# Fitting a minibinder to an Asgard UBC domain

The starting design was a 76-residue helical minibinder, set against a UBC core domain-containing protein from the Asgard group.

Target sequence: MSWEEGKELFKNHIADIIVRQSYKEWKLIDENDLTKGMYSTTTWRDGKTRVTEMTFNAGYPEMPPIIKVIPKPNNPCFDSEGYLHFAEFKSKLVWNRYKDHLNPLIYLIDELYSKYGLDLFFDLD

Starting binder: SFSKKTKKKLLIENTRFDLKIVRKKHPNNPTLDSIAKMLNALQKKLEKGDETEKELEKDIEAIFEAKRILEKINLQ

Backbone model:
Amino acid sequence: MSWEEGKELFKNHIADIIVRQSYKEWKLIDENDLTKGMYSTTTWRDGKTRVTEMTFNAGYPEMPPIIKVIPKPNNPCFDSEGYLHFAEFKSKLVWNRYKDHLNPLIYLIDELYSKYGLDLFFDLD
Amino acid sequence: SFSKKTKKKLLIENTRFDLKIVRKKHPNNPTLDSIAKMLNALQKKLEKGDETEKELEKDIEAIFEAKRILEKINLQ
């Protein structure tokens, strides 16, 4: 799949999410360019308010979107700049299960919300 | 944030995109034709411009159901 085709898929996936009531906390980074992706501002279990950004990744949908959380969560799956590395994610096969769905971002967001809400990995150490 | 009219418009366009993807895998599935017909009817209602908020919400829910059906077909 070409970079242009993956970019168009990502745009449609973002558009699909931002209109859903169950994802109303997600907002476009740029209303005029959906390829810039979306962000959510949430209060995590540690009491901190964080911004999660989900942006286009070259190789999408074979590659997951780029996910960055600001400020960085206290969790080894995030690097020093706050980027989520799927190889470090406990369910590293999660993306491969979803990538062939019409909108795999919905399943990724639901995994990010997990049973404890909007928190990715509460490692309280 | 988007009005319900804008949401419905965007959802129709998004679902037509999904329909094109699924039709490549299942070109002769009659359910796809039914969904296309529904989207055309919903577009015509939207273009009249006299829908209430309740009517828009009902249509939005119908579009989400069609998207769920498209996902099921896509995974076959």

The binder's first helix lay along the target helix running from E8 to V19. Its third helix reached target D16, R20 and the loop from D100 to L102, with L102 nestled among side chains from both binder helices.

Everything here is a structure prediction model's estimate, with neither structures nor binding effects measured. Each mutant was built on the best design so far, called the working design.

## Along the two binding helices

The first mutant was F17H/F64V/L70V/E71S. Binder F17 had rested on target E8, L9 and N12, and F64 on target R20. L70 had grazed target L102, while E71 hydrogen-bonded to target H101 and the backbone of L102. Predicted binding was severely impaired, and the model could not place the binder with confidence. Shrinking several interface side chains at once may have removed too much support.

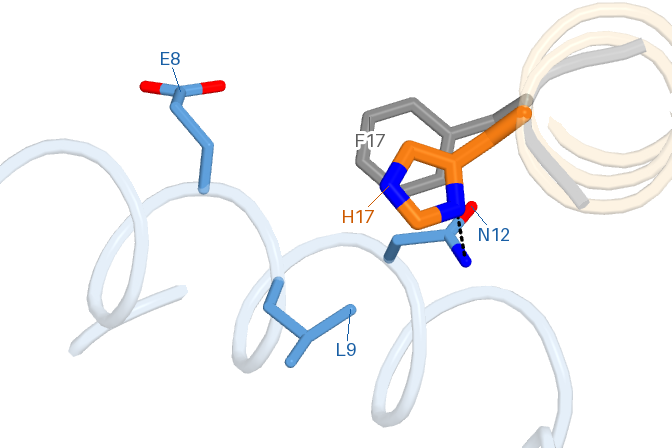
F17H beside target E8, L9 and N12, with the old side chain in gray, the new one in orange and target residues in blue. These views use one predicted model apiece and draw its polar contacts as dashes; the description keeps to bonds found in a majority of the models.

K7E/L75Y changed a lysine that skimmed target V19 and Q21 and a leucine lying against target H101. This binder was predicted to form a weaker interaction than the working design. E7 stayed at the fringe, and Y75 found no lasting contact, so losing the packing on H101 may have contributed.

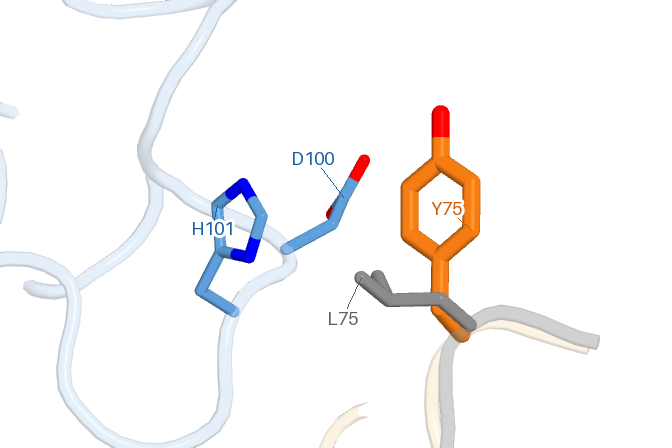
L75Y with target D100 and H101.

## The target helix around N12

In N14T/N28D, the old N14 had hydrogen-bonded to the backbone of target N12 and leaned on target D16. Binder N28 sat in a loop with no steady hold on the target. The variant was expected to associate more readily, and it became the working design. T14 fitted against target N12, A15 and D16, although binder E71 lost its hydrogen bond to target H101. Threonine's methyl group plausibly suits the small hydrophobic surface of A15, but an indirect effect of D28 cannot be excluded.

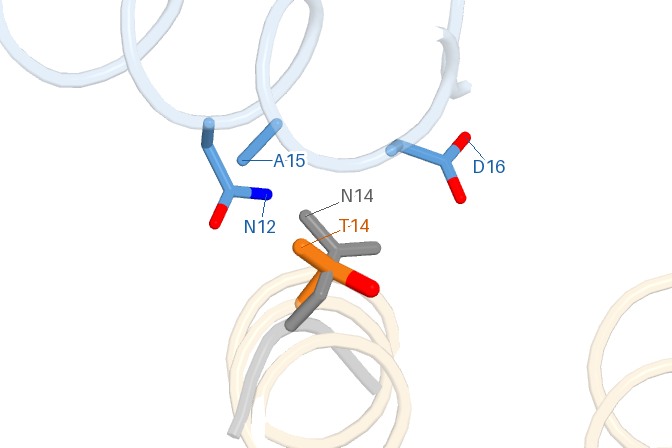
N14T with target N12, A15 and D16.

L11F/T14N enlarged a leucine touching target V19 and took that threonine off its patch. The computed effect was to reduce binding. F11 reached target R20 as well as V19, but N14 packed only against target D16. The added ring apparently did not make up for the poorer fit at position 14.

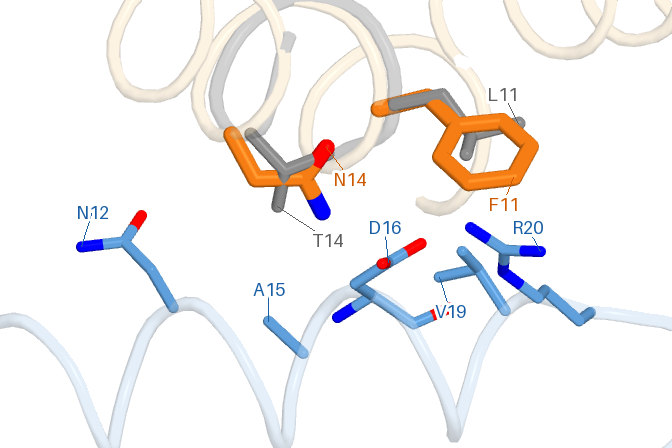
T14N and L11F with target N12, A15, D16, V19 and R20.

T14N/V22Y paired the same reversal with a change to a valine resting on target L102. Modelled binding was badly impaired, with no reliable placement of the binder. A tyrosine may be too bulky beside L102, though the threonine was gone too.

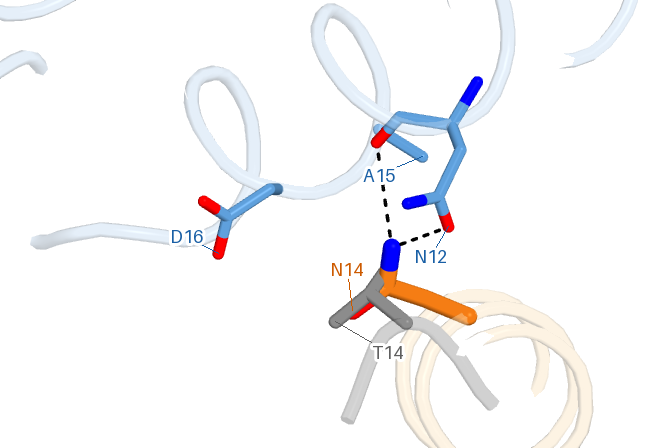
T14N with target N12, A15 and D16.

L11A/F17Y trimmed the leucine on target V19 and added a hydroxyl to the ring lying over target E8, L9 and N12. The predicted interaction was stronger than the working design's, and both mutations were kept. A11 still touched V19, and Y17 covered L9 and N12. Elsewhere, binder F2 reached target L28, binder F64 reached V19, and binder K67 was no longer close to the like charge of target R20. The binder may have settled into a better position, through either mutation or both.

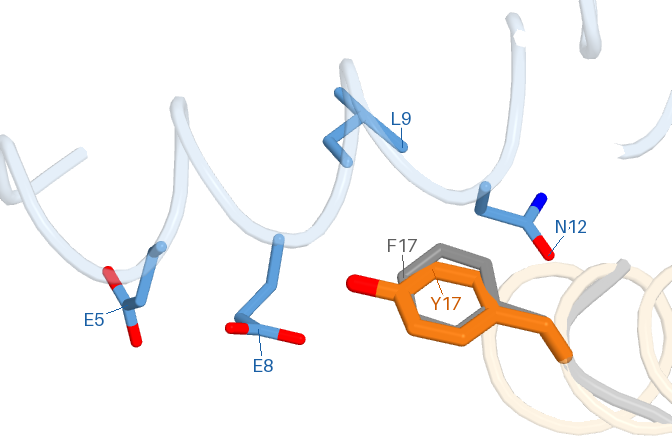
F17Y with target E5, E8, L9 and N12.

## The H101 loop and the surface beside D16

E71S/N74Y replaced two residues that hydrogen-bonded to the target's loop backbone, E71 at L102 and N74 at D100. The variant was predicted to associate about as readily as the working design and was not adopted. S71 only brushed L102, but Y74 lay against target H101 and L102, and binder D18 gained a hydrogen bond to target N12. These gains may have offset the lost backbone bonds and some lost packing by binder F2 and T14.

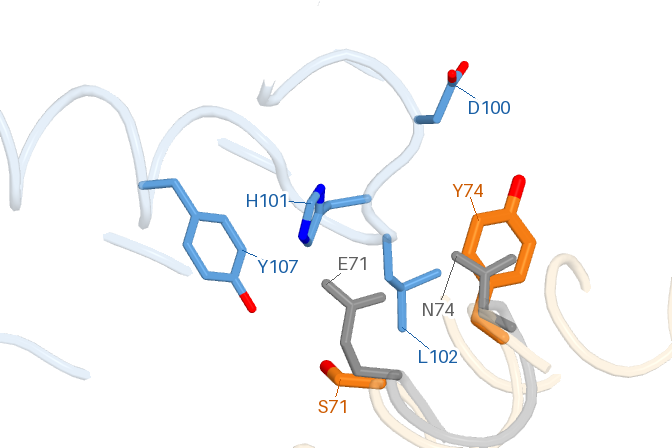
N74Y and E71S with target D100, H101, L102 and Y107.

F2L/E71D shortened the phenylalanine on target I18 and L28, along with the glutamate on target H101 and L102. In the model, this left binding essentially as it was, and the working design stayed. L2 kept only I18. D71 preserved the backbone bond to L102 and hydrogen-bonded to target H101 and Y107, suggesting that a shorter acid can also serve this loop.

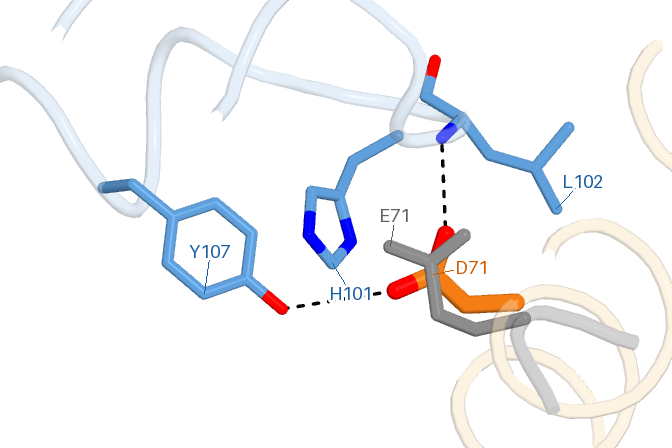
E71D with target H101, L102 and Y107.

Next came E13Q/D18Y/I60V/L75F. Binder E13 had grazed target N12, D18 had rested on target L102, I60 had no steady contact, and L75 lay on target H101. Predicted binding was improved, and all four mutations were carried forward.

Y18 packed against target H13, D16 and L102 and hydrogen-bonded to D16 and N103, linking the target's helix to its loop. F75 covered target D100 and H101, while Q13 and V60 remained peripheral. Tyrosine offers a ring for a greasy surface and a hydroxyl for polar neighbors, and this swap also removed a negative charge near D16. That makes D18Y the likeliest contributor, although it was never tested alone.

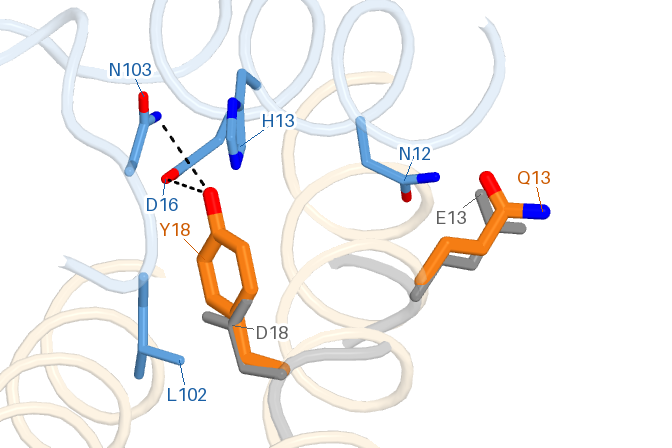
D18Y and E13Q with target N12, H13, D16, L102 and N103.

## Aromatic side chains across the interface

Y17V/F64L removed two rings, one over target E8, L9 and N12 and the other over target V19 and R20. The computed interaction roughly matched that of the working design, which was retained. V17 touched only N12 and L64 only R20, while binder A11 packed on V19. Neither ring seems essential in this setting.

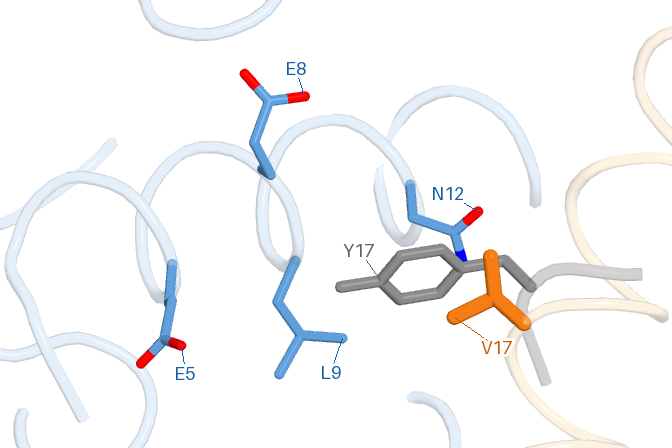
Y17V with target E5, E8, L9 and N12.

Y18L/E71W replaced the tyrosine linking target D16 and N103 and the glutamate bonded to target H101 and L102. This variant was expected to associate far less readily, and no convincing complex emerged. Leucine cannot make the tyrosine's hydrogen bonds, and tryptophan may have crowded the loop.

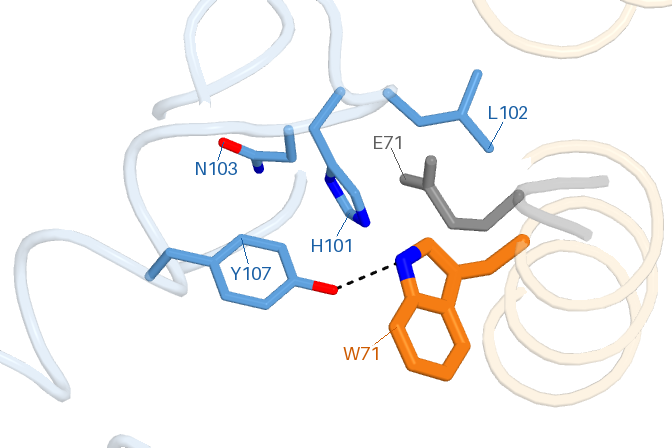
E71W with target H101, L102, N103 and Y107.

F64Y/L70I altered the ring on target V19 and R20 and a leucine just within reach of target L102. The predicted effect was to reduce binding. Y64 kept R20 but lost V19, and I70 remained marginal. Binder I21 also came off L102, and E71 stopped packing on target H101. Since L64 had lost V19 without a clear penalty, these more distant shifts seem the better explanation.

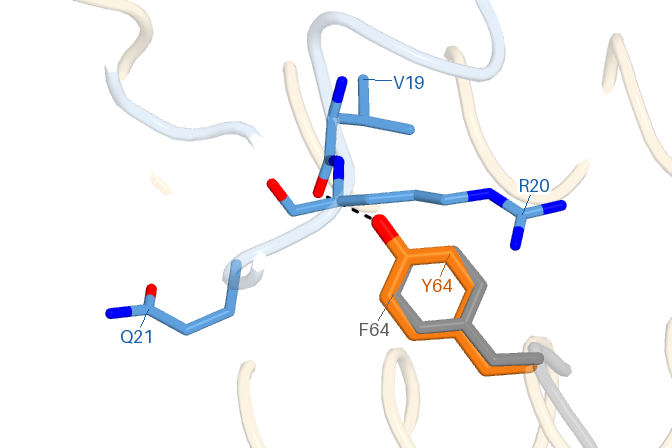
F64Y with target V19, R20 and Q21.

## From V19 across to L102

K7G/T14N removed a lysine side chain now lying on target V19 and swapped out the threonine on target N12, A15 and D16. Modelled binding was sharply impaired. G7 scarcely reached V19, and N14 hydrogen-bonded to N12 but missed A15. Binder Y17 lost target E8, and I21 lost target L102. Glycine may have loosened the helix, and the new hydrogen bonding apparently could not compensate for the lost packing.

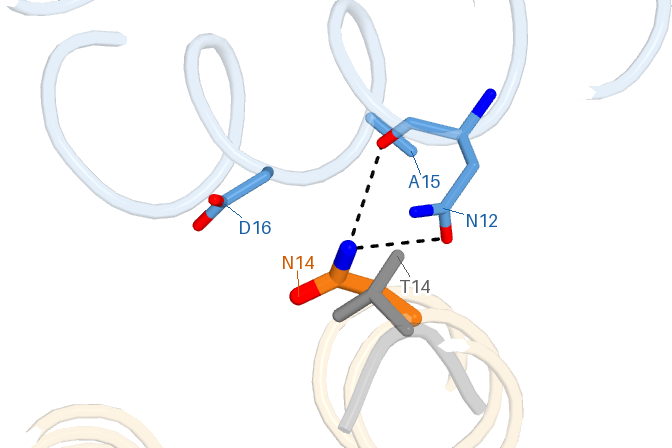
T14N with target N12, A15 and D16.

T14N/Y17M/E71Y/N74M changed both regions together. T14 and Y17 had covered the target helix around N12, while E71 and N74 hydrogen-bonded to the target's D100–L102 loop. The predicted interaction was much weaker than the working design's. N14 again missed target A15, and M17 kept L9 and N12 but lost E8. Y71 and M74 merely packed on L102. Giving up the loop's hydrogen bonds had been tolerated earlier, so the combined losses probably mattered.

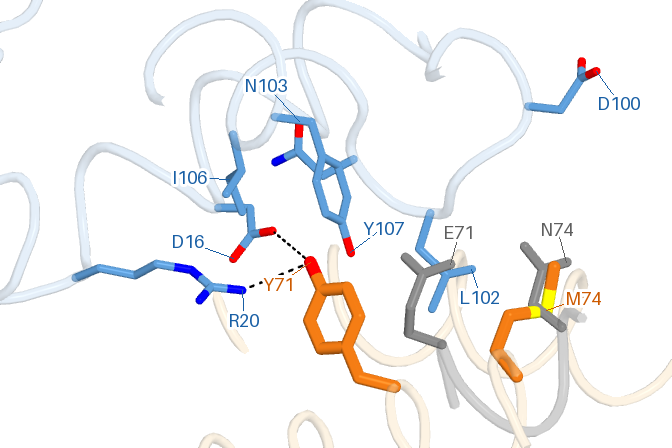
E71Y and N74M with target D16, R20, D100, L102, N103, I106 and Y107.

F2L/K7R changed the phenylalanine on target I18 and L28 and the lysine on target V19. The variant was expected to associate about as readily as the working design and was not kept. R7 held on to V19 and hydrogen-bonded to its backbone, perhaps balancing L2's loss of L28 and binder E71's lost bond to target H101.

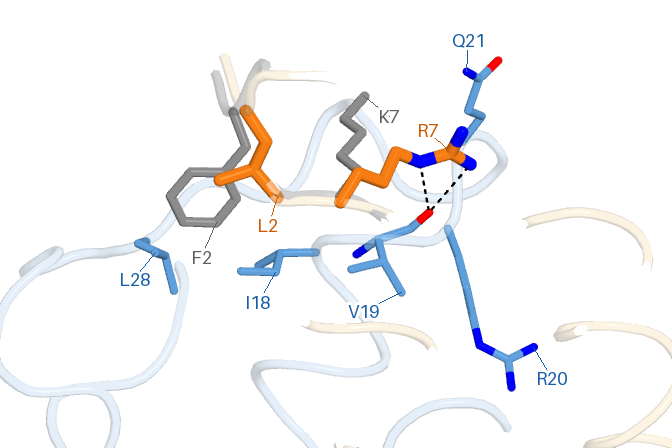
F2L and K7R with target I18, V19, R20, Q21 and L28.

Y18L/K67N replaced two partners of target D16, the hydrogen-bonding tyrosine and a lysine that formed a salt bridge with it. The computed effect was to cut binding drastically, leaving the binder without a dependable position. Both mutants containing Y18L behaved this way, which points toward the tyrosine, although each carried another substantial change.

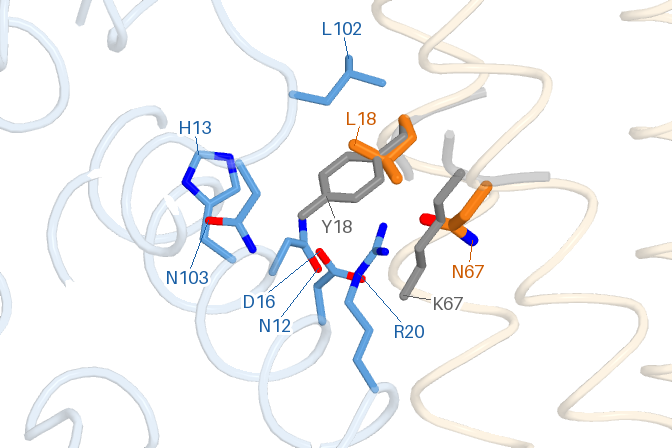
Y18L and K67N with target N12, H13, D16, R20, L102 and N103.

## What this target wants

The best design carried L11A/E13Q/N14T/F17Y/D18Y/N28D/I60V/L75F. Its interface was modelled with confidence, and its predicted binding was far better than that of the start.

Final binder: SFSKKTKKKLAIQTTRYYLKIVRKKHPDNPTLDSIAKMLNALQKKLEKGDETEKELEKDVEAIFEAKRILEKINFQ

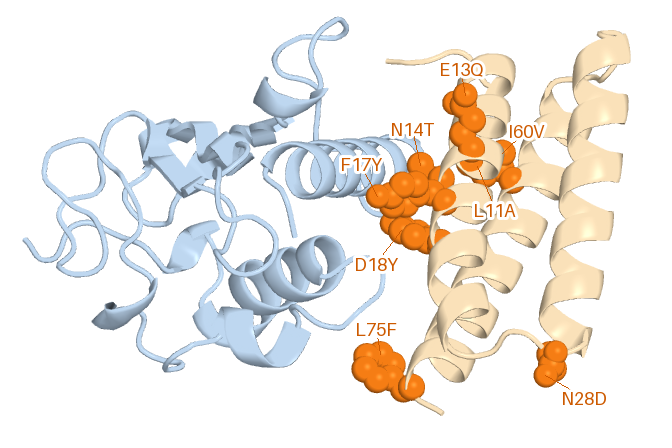
The final complex, with the target in pale blue, the binder in pale orange and side chains that differ from the start as orange spheres.

The predictions favor a binder that spans the target's N12–V19 helix and its D100–N103 loop. At the center, they favor tyrosine at binder position 18, bonding to target D16 and N103, and threonine at 14, fitting against target A15. Lysine at 67 supplies a salt bridge to D16.

Around that center, the favored design covers target V19 with the binder's L10, F64 and a long side chain at 7, and target L102 with the compact hydrophobic I21 and V22. An acid at binder 71 and asparagine at 74 bond to the loop backbone, while phenylalanine at 75 covers target H101. Binder positions 2, 17, 64, 71 and 74 each accepted some substitutions.

The changes to avoid, judging from mutants that always carried more than one, are asparagine at binder 14 and leucine at 18. On thinner evidence, the predictions also disfavor glycine or glutamate at 7, large rings at 22 or 71, and giving up several interface contacts at once.